# Nanobody mutations against 5-formyltetrahydrofolate cyclo-ligase

The nanobody covers a mixed surface on 5-formyltetrahydrofolate cyclo-ligase from an unclassified Bacillota bacterium. Short strands rich in leucine, valine and glycine lie beside a loop bearing a lysine, while nearby helices contribute a tyrosine, glutamates and more leucines.

Target sequence: MEKKLLRKKHIFMRNQLPYKLVCDLSDEITEKFIESDLYKQSKELFIYVGVKNEVNTLTIIEHALKDDRKVAVPKTYNRGIMKFFYIDSLEELVLGNFGLLEPTNILTEAISNQQSLFLVPGIVFDKAKNRIGYGAGFYDNYLRNHLYHKSIALAYESQIEEEIPATSNDVAMNLIITEKNIYK

Starting nanobody: QVQLVESGGGLVQTGDSLRLSCAASGRTSSIYLMGWFRQAPGKERELVAAILGRNGSTYYADFAKGRFTISRDNAKNMLYLRMSSLKPEDTAVYYCAAEILSVNVGIPEAYDYWGQGTQVTVSS

Computed backbone of the complex, before any changes:
């Protein structure tokens, strides 16, 4: 199945999830993430702010800030460009395009290092940890161009396919955490 | 633990302006995001505008851009919606809502507290 069709299928399926279920599944995924070795070994999180029916990440952000980790949140620009900026609290985020919480440009840009861990959004994943995103290539382009890009995907089990198409331009995840499984 | 009470609705004519108010009381320091929603008869509740707590960052639905202004007075615990150039399509019950911690400004189910609503009717 082509990427476009998989994207459309999975966006439709995710949009059908009741919000209460999204919250419950997000809590389960959060618990697994916080207990994971990759989280415990990290000192800096590069983490998206989940919107709509994406896995909710606000609790993870608050936990990591209280747990003496640096937290960086992305801002997107034209032509597939994305940058991450350090925050000290959720109050430093503003409402940007499409109602997304984003950092302002006045914050310090974060550059990943050996202690960095990325939390990466996506629409569909497979058991080999390939990812299909929203089609603009923000994360694939970013991760490909940064030396330190160790990454975890947070996903619902329903977003896991047996196999999805992947090209040499796509970057696979190091780990996928769902409410039911951890795919290594 | 948070109570929201809307006021300022009423019957107005096309082209008029109207300001809605929402008084917040209780544990208001925990509020991360506030918003206005509206519900026309037979339709689902939809976002009008939202505002972040302390930094005042705002977001508007497309139909509201250029005509409506959301604002907040933190000292008085008041949320406002100034509506101008009103149209019959703006006829609805308008609700004030608040989120303690959430990821989505446009999902009504994400908001923890709601007012009882105030009716706005715009005549032709």
């Amino acid at each position: 199945m082509e990427k476009k069709l998989l994207r459309k299928k999975h966006i439709f399926m995710r949009n059908q999830l009741p919000y209460k279920l999204v919250c419950d599944l997000s809590d389960e995924i959060t618990e697994k993430f916080i207990e994971s070795d990759l989280y415990k070994q990290s000192k800096e999180l590069f983490i998206y702010v989940g919107v709509k029916n994406e896995v909710n990440t606000l609790t993870i952000i608050e936990h990591a800030l209280k747990d003496d980790r640096k937290v960086a949140v992305p801002k997107t620009y034209n032509r597939g460009i994305m940058k991450f900026f350090y925050i000290d609290s959720l109050e430093e985020l503003v409402l940007g395009n499409f109602g997304l919480l984003e950092p302002t440009n006045i914050l310090t840009e974060a550059i990943s290092n050996q202690q960095s861990l990325f939390l990466v959004p996506g629409i569909v994943f497979d058991k080999a940890k390939n990812r299909i995103g929203y089609g603009a290539g923000f994360y694939d382009n970013y991760l490909r161009n940064h030396l330190y890009h160790k990454s975890i995907a947070l996903a619902y089990e329903s977003q896991i396919e047996e196999e999805i198409p992947a090209t040499s331009n796509d970057v696979a995840m190091n780990l996928i955490i769902t409410e039911k499984n951890i795919y290594k | 633990q948070v109570q929201l009470v809307e006021s300022g609705g009423g019957l107005v004519q096309t082209g008029d302006s109207l300001r809605l108010s929402c008084a917040a009381s209780g544990r208001t320091s925990s509020i991360y995001l506030m918003g206005w929603f509206r519900q026309a008869p037979g339709k689902e509740r939809e976002l009008v505008a939202a505002i972040l707590g302390r930094n005042g960052s705002t977001y508007y639905a497309d139909f509201a851009k250029g005509r409506f202004t959301i604002s907040r007075d933190n000292a008085k615990n008041m949320l406002y919606l100034r509506m101008s150039s009103l149209k019959p399509e703006d006829t609805a019950v308008y609700y004030c809502a608040a989120e303690i911690l959430s990821v989505n400004v446009g999902i009504p189910e994400a908001y923890d507290y709601w007012g009882q609503g105030t009716q706005v009717t715009v005549s032709s």

All structures and outcomes here are computed by a structure prediction model, and none has been tested experimentally. Residues are numbered sequentially along each chain, without an antibody numbering scheme. Each trial makes one mutation in the running best and is compared with it.

## 1. G106→D

Putting aspartate at CDR3 position 106 improves the modelled interface. The glycine has no consistent contact with the target, whereas D106 forms a salt bridge with target K52. Giving that lysine an oppositely charged partner is the likely benefit, and D106 enters the running best.

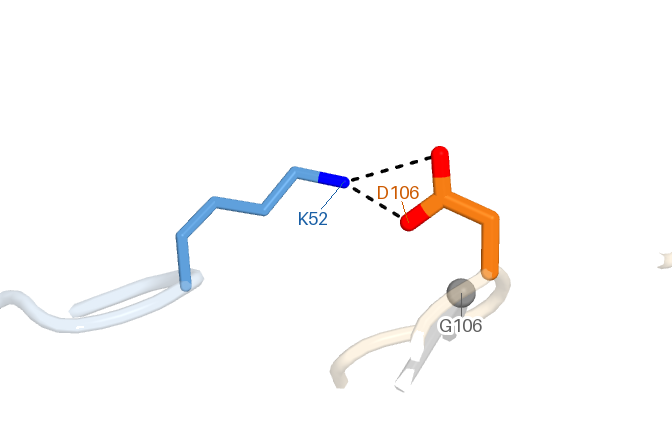
G106→D beside target K52, with the old side chain in gray, the new one in orange and target residues in blue, as in all the close-ups. The close-ups each come from a single predicted structure, whose polar contacts are dashed; the text counts only contacts that most of the models share.

## 2. D106→L

Leucine at the same position brings a predicted loss. The salt bridge disappears, and L106 only grazes target K52. Binder N104 now rests against that lysine, but binder V105 loses contact with target L95. Leucine seems to offer too little packing to replace the charge pair.

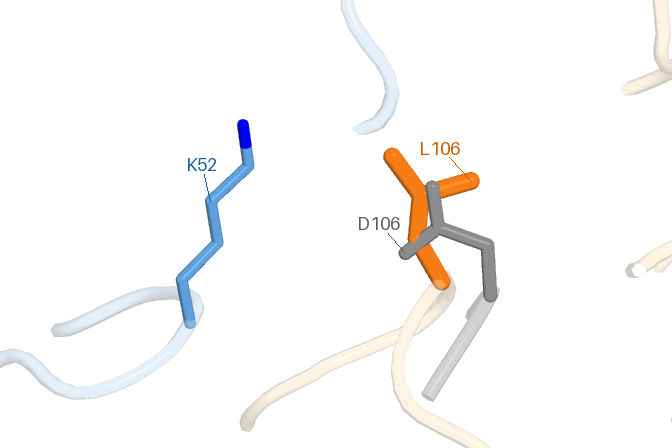
D106→L, shown with target K52.

## 3. D106→F

With phenylalanine here, the modelled interface holds about level. The ring gives up the salt bridge but lies against target V51, K52 and G99. Binder Y32 gains contact with target E91, and binder I107 with target Y19. Meanwhile, binder S102 and N104 lose their hydrogen bonds to Y19, and binder V105 leaves target L95. Broader packing may roughly offset these losses. The running best keeps D106.

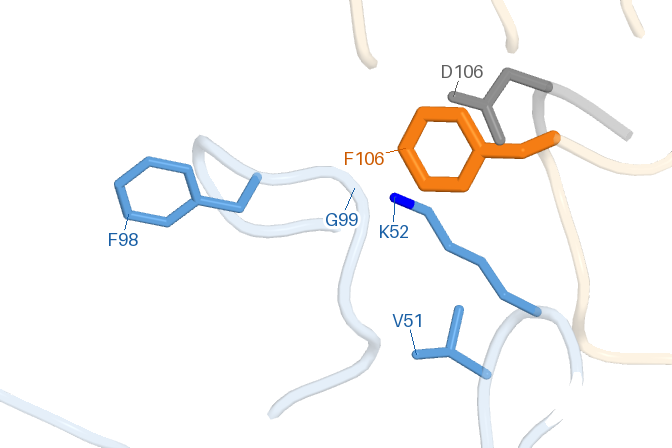
D106→F among target V51, K52, F98 and G99.

## 4. Y32→W

The modelled interface deteriorates when CDR1's Y32 becomes tryptophan. Tyrosine both touches target L90 and hydrogen-bonds to its backbone, while tryptophan keeps only the packing. Binder N104 also loses its hydrogen bond to target Y19. The larger ring probably cannot place a donor where the tyrosine hydroxyl sits.

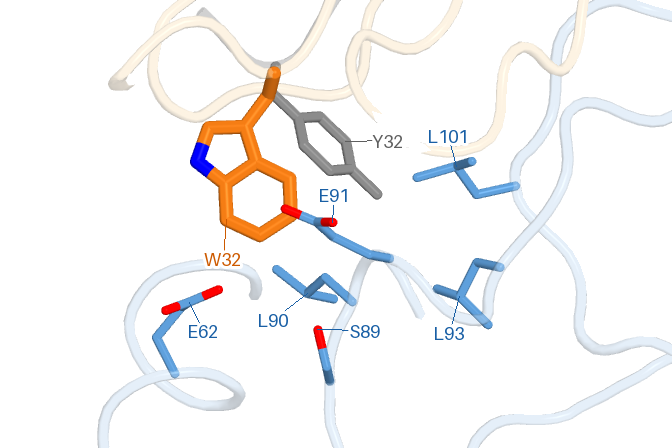
Y32→W with target L90 and neighbours including E62, E91 and L101.

## 5. A110→L

Enlarging CDR3's A110 to leucine causes a large predicted loss. Alanine sits against target Y19, but the variant has no reliably placed complex from which to read new contacts. There may be room for little more than a methyl group beside that ring.

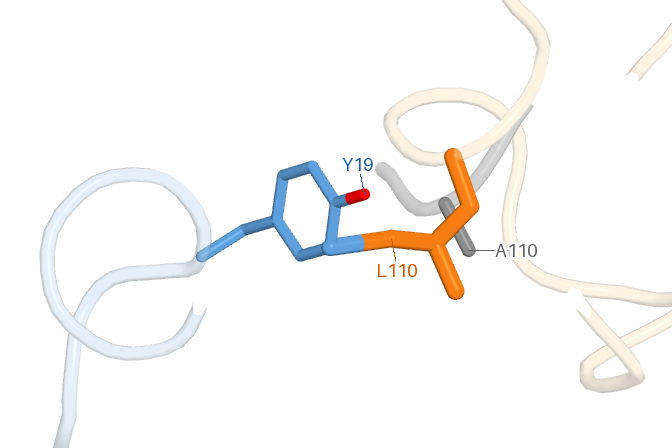
A110→L next to target Y19.

## 6. Y59→L

Swapping Y59 in CDR2 for leucine makes the modelled interface deteriorate sharply. The tyrosine spreads across target L95, N97, F98 and G99, and without it the model cannot settle on a binding arrangement. A broad, flat ring plausibly covers this stretch in a way that a shorter, branched side chain cannot.

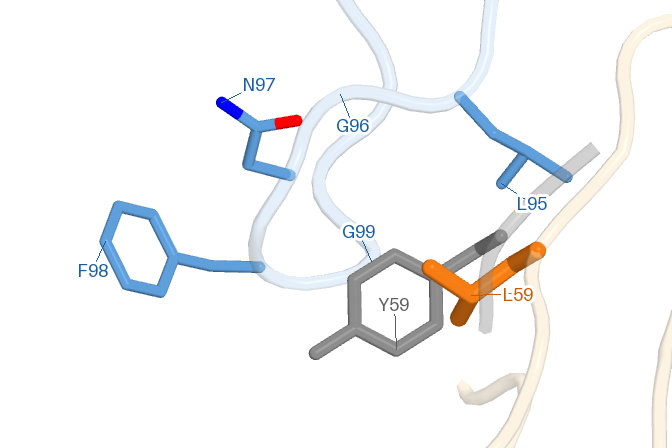
Y59→L alongside the target stretch from L95 to G99.

## 7. V103→S

Serine in place of V103 in CDR3 yields a large predicted gain. In the running best, valine touches target L58 and L101. Serine keeps the L58 contact, gives up the other and hydrogen-bonds to the backbone of target G50. A small hydroxyl side chain apparently suits this spot because it can satisfy a backbone polar group, which valine's side chain cannot. S103 joins D106 in the running best.

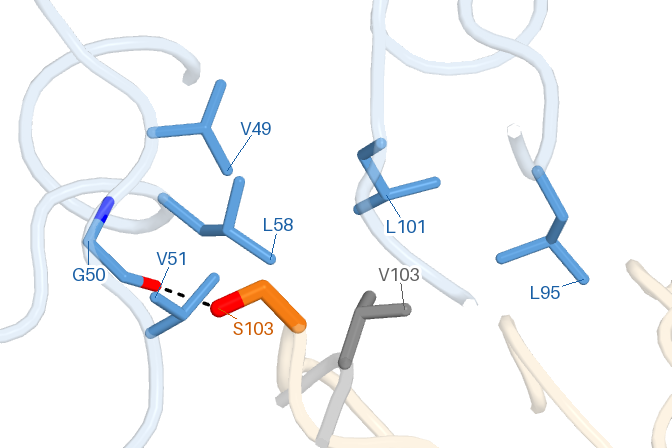
V103→S near target G50, V51, L58 and L101.

## 8. R54→K

Exchanging CDR2's R54 for lysine leaves the modelled interface essentially unchanged. Both residues lie against target E91, and both are long, flexible and positively charged, which probably explains the tolerance. R54 stays.

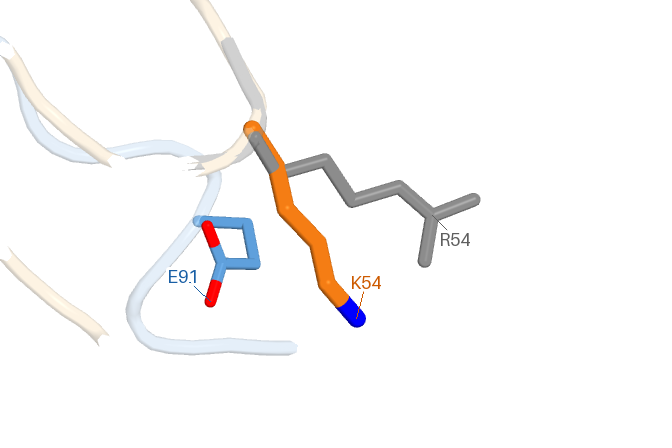
R54→K beside target E91.

## 9. V105→M

A large predicted loss follows when V105 in CDR3 becomes methionine. Both side chains touch target L95 and G99, and binder N104 even gains contact with target K52, so the contacts do not explain the result. One possibility is that compact, branched valine holds the loop's shape better.

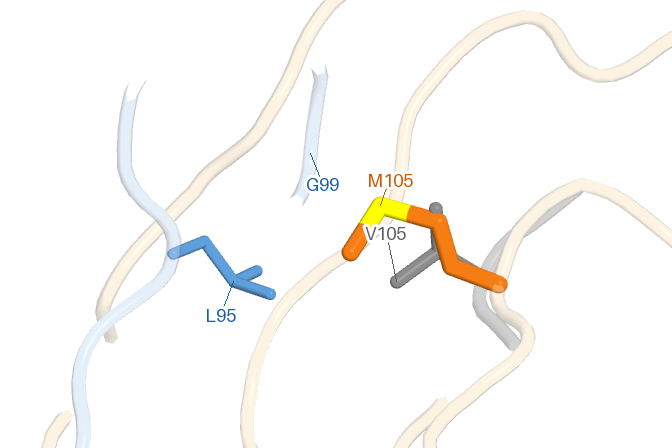
V105→M with target L95 and G99.

## 10. R54→W

Tryptophan at CDR2 position 54 produces a predicted loss. It rests against target E91 just as arginine does, so the contacts alone give no reason. Since lysine is tolerated, a reasonable inference is that a flexible positive side chain suits this acidic neighbour better than a bulky neutral ring.

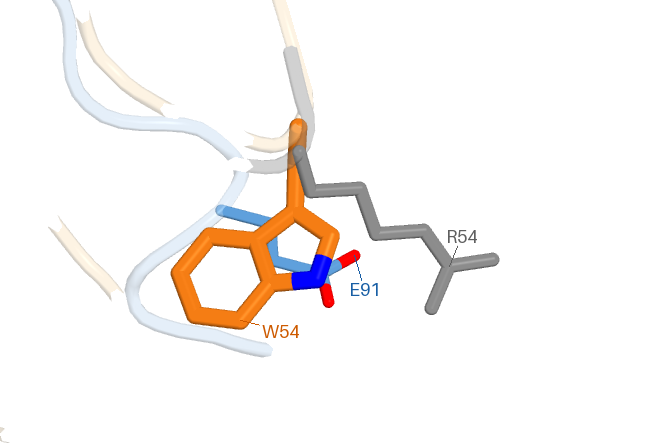
R54→W beside target E91.

## 11. Y32→R

With arginine replacing Y32 in CDR1, the modelled interface deteriorates badly. R32 forms a salt bridge with target E62 and still touches target L90, but the hydrogen bond to L90's backbone and the contact with target L101 are gone. Binder N104 also loses its hydrogen bond to target Y19. Both replacements for Y32 sacrifice these same hydrogen bonds, which suggests that tyrosine's fit matters more than an added charge pair.

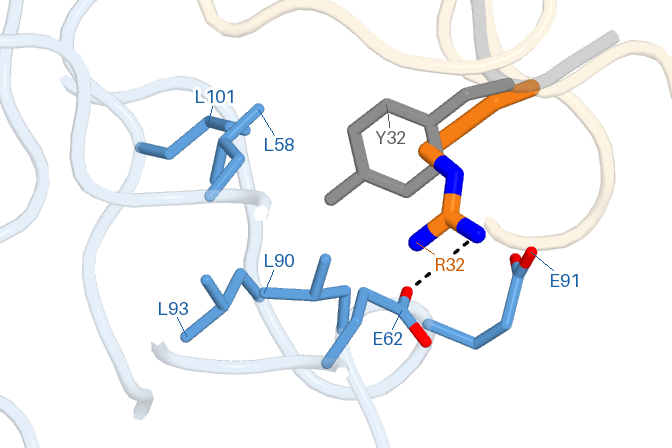
Y32→R among target L58, E62, L90 and L101.

## 12. D106→L

Leucine at position 106, this time in the design carrying S103, gives a large predicted loss. The mutation removes the aspartate that pairs with target K52, and the model finds no dependable placement for the nanobody. The direction agrees with trial 2, suggesting that S103 does not make the charge pair dispensable.

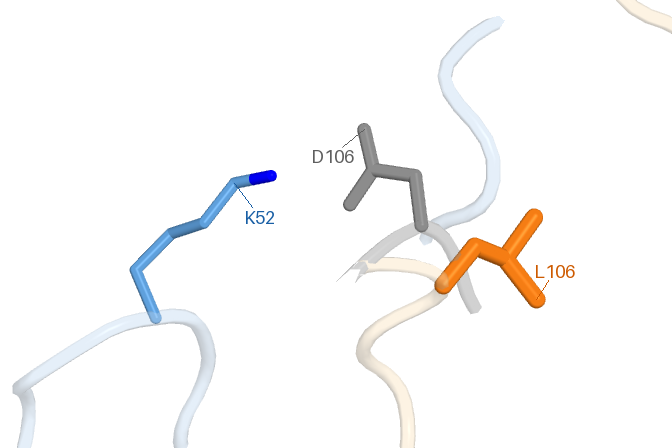
D106→L near target K52, with the variant laid onto the earlier design's pose.

## 13. S57→V

The modelled interface deteriorates severely when S57 in CDR2 becomes valine. Serine touches target V94 and hydrogen-bonds to the backbone of target L95. The variant's position on the target is too uncertain to describe. Valine lacks a hydroxyl and adds bulk, either of which could spoil a close approach to the strand.

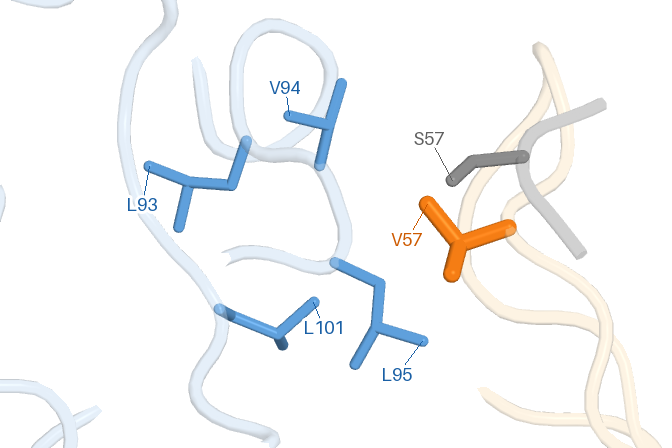
S57→V with target L93, V94, L95 and L101.

## 14. L52→F

Changing CDR2's L52 to phenylalanine results in a large predicted loss. Leucine nestles against target V94, L95 and L101, and the ring keeps only the latter two. Binder Y32 gains contact with target E91 but loses target L101 and its hydrogen bond to target L90. Binder N55 also loses its hydrogen bond to the backbone of target L93. The extra bulk appears to push neighbouring binder residues out of place.

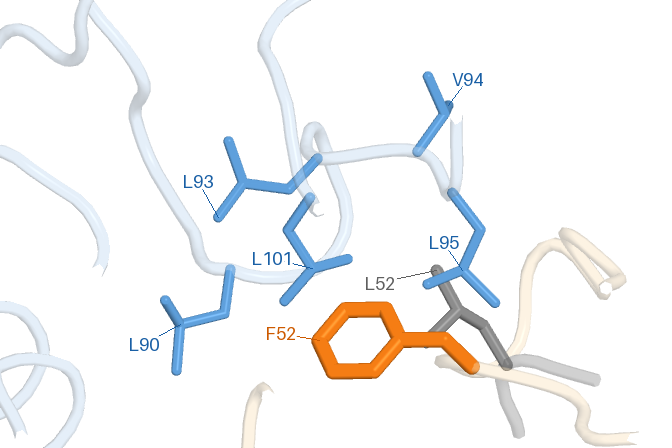
L52→F against target V94, L95 and L101, with L90 and L93 nearby.

## 15. S102→F

Phenylalanine at CDR3 position 102 comes with a steep predicted loss. Serine only brushes target Y19 and L58, whereas the ring reaches target L58, L95 and L101. However, binder S103 trades its G50 hydrogen bond and L58 contact for a hydrogen bond and packing with target Y19. Binder L101 leaves target E62, and binder N104 gains contact with target K52. The new hydrophobic contacts seem to cost the loop the arrangement it had with S103 at G50.

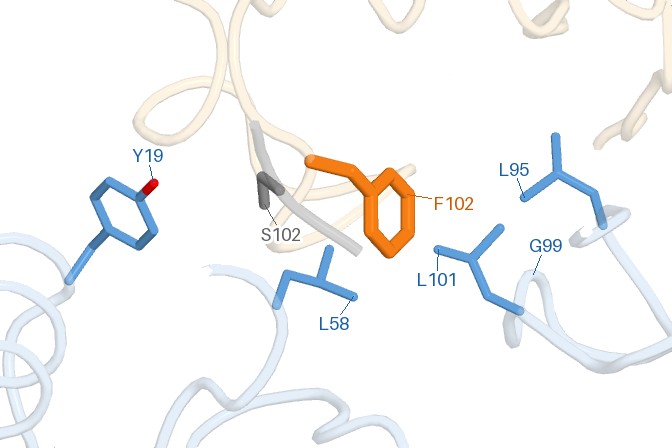
S102→F among target Y19, L58, L95 and L101.

## 16. G53→W

Replacing G53 in CDR2 with tryptophan improves the modelled interface. Neither residue makes a lasting contact with the target, so direct contacts cannot account for the gain. An effect on CDR2's own shape is possible but speculative. W53 is carried forward.

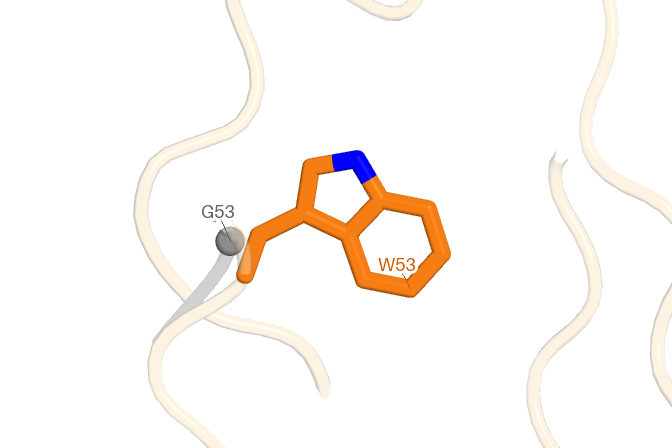
G53→W, with no target residue close enough to be drawn.

## The overall best design

The best design combines G53→W, V103→S and G106→D. It shows a large predicted gain over the start, and its interface is modelled with confidence.

Final nanobody: QVQLVESGGGLVQTGDSLRLSCAASGRTSSIYLMGWFRQAPGKERELVAAILWRNGSTYYADFAKGRFTISRDNAKNMLYLRMSSLKPEDTAVYYCAAEILSSNVDIPEAYDYWGQGTQVTVSS

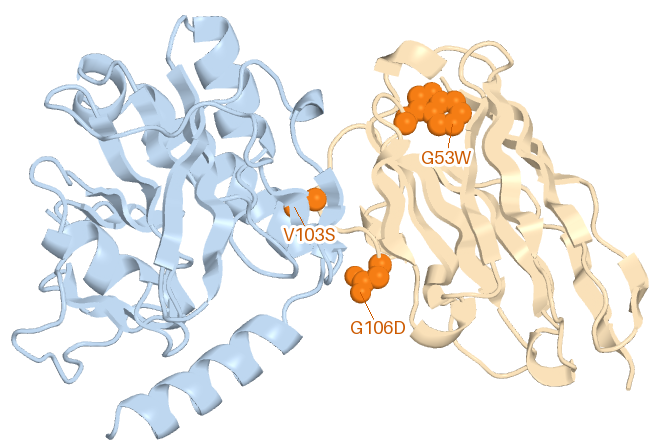
The final complex, with the target in pale blue, the binder in pale orange and the side chains that differ from the start as orange spheres.

## What this target wants from a binder

Around target L90 to L101, the predictions favor closely fitted packing supported by hydrogen bonds to the backbone. On the binder, that means tyrosines at 32 and 59, leucine at 52, serine at 57 and valine at 105. Arginine or lysine suits position 54 beside target E91.

Along the target's G50 to K52 loop, they favor serine at binder position 103 and aspartate at 106, although phenylalanine at 106 does about as well in the design with V103. Near target Y19, small residues are preferred at binder positions 102 and 110. Tryptophan at 53 helps for reasons that remain unclear.

The predictions argue against extra bulk at binder positions 52, 102, 105 and 110, leucine at 59 or 106, tryptophan at 54, and replacements that cost Y32 or S57 its hydrogen bond to the target's backbone. A new salt bridge or hydrophobic contact is no guarantee of a predicted gain when it disturbs the interactions already in place.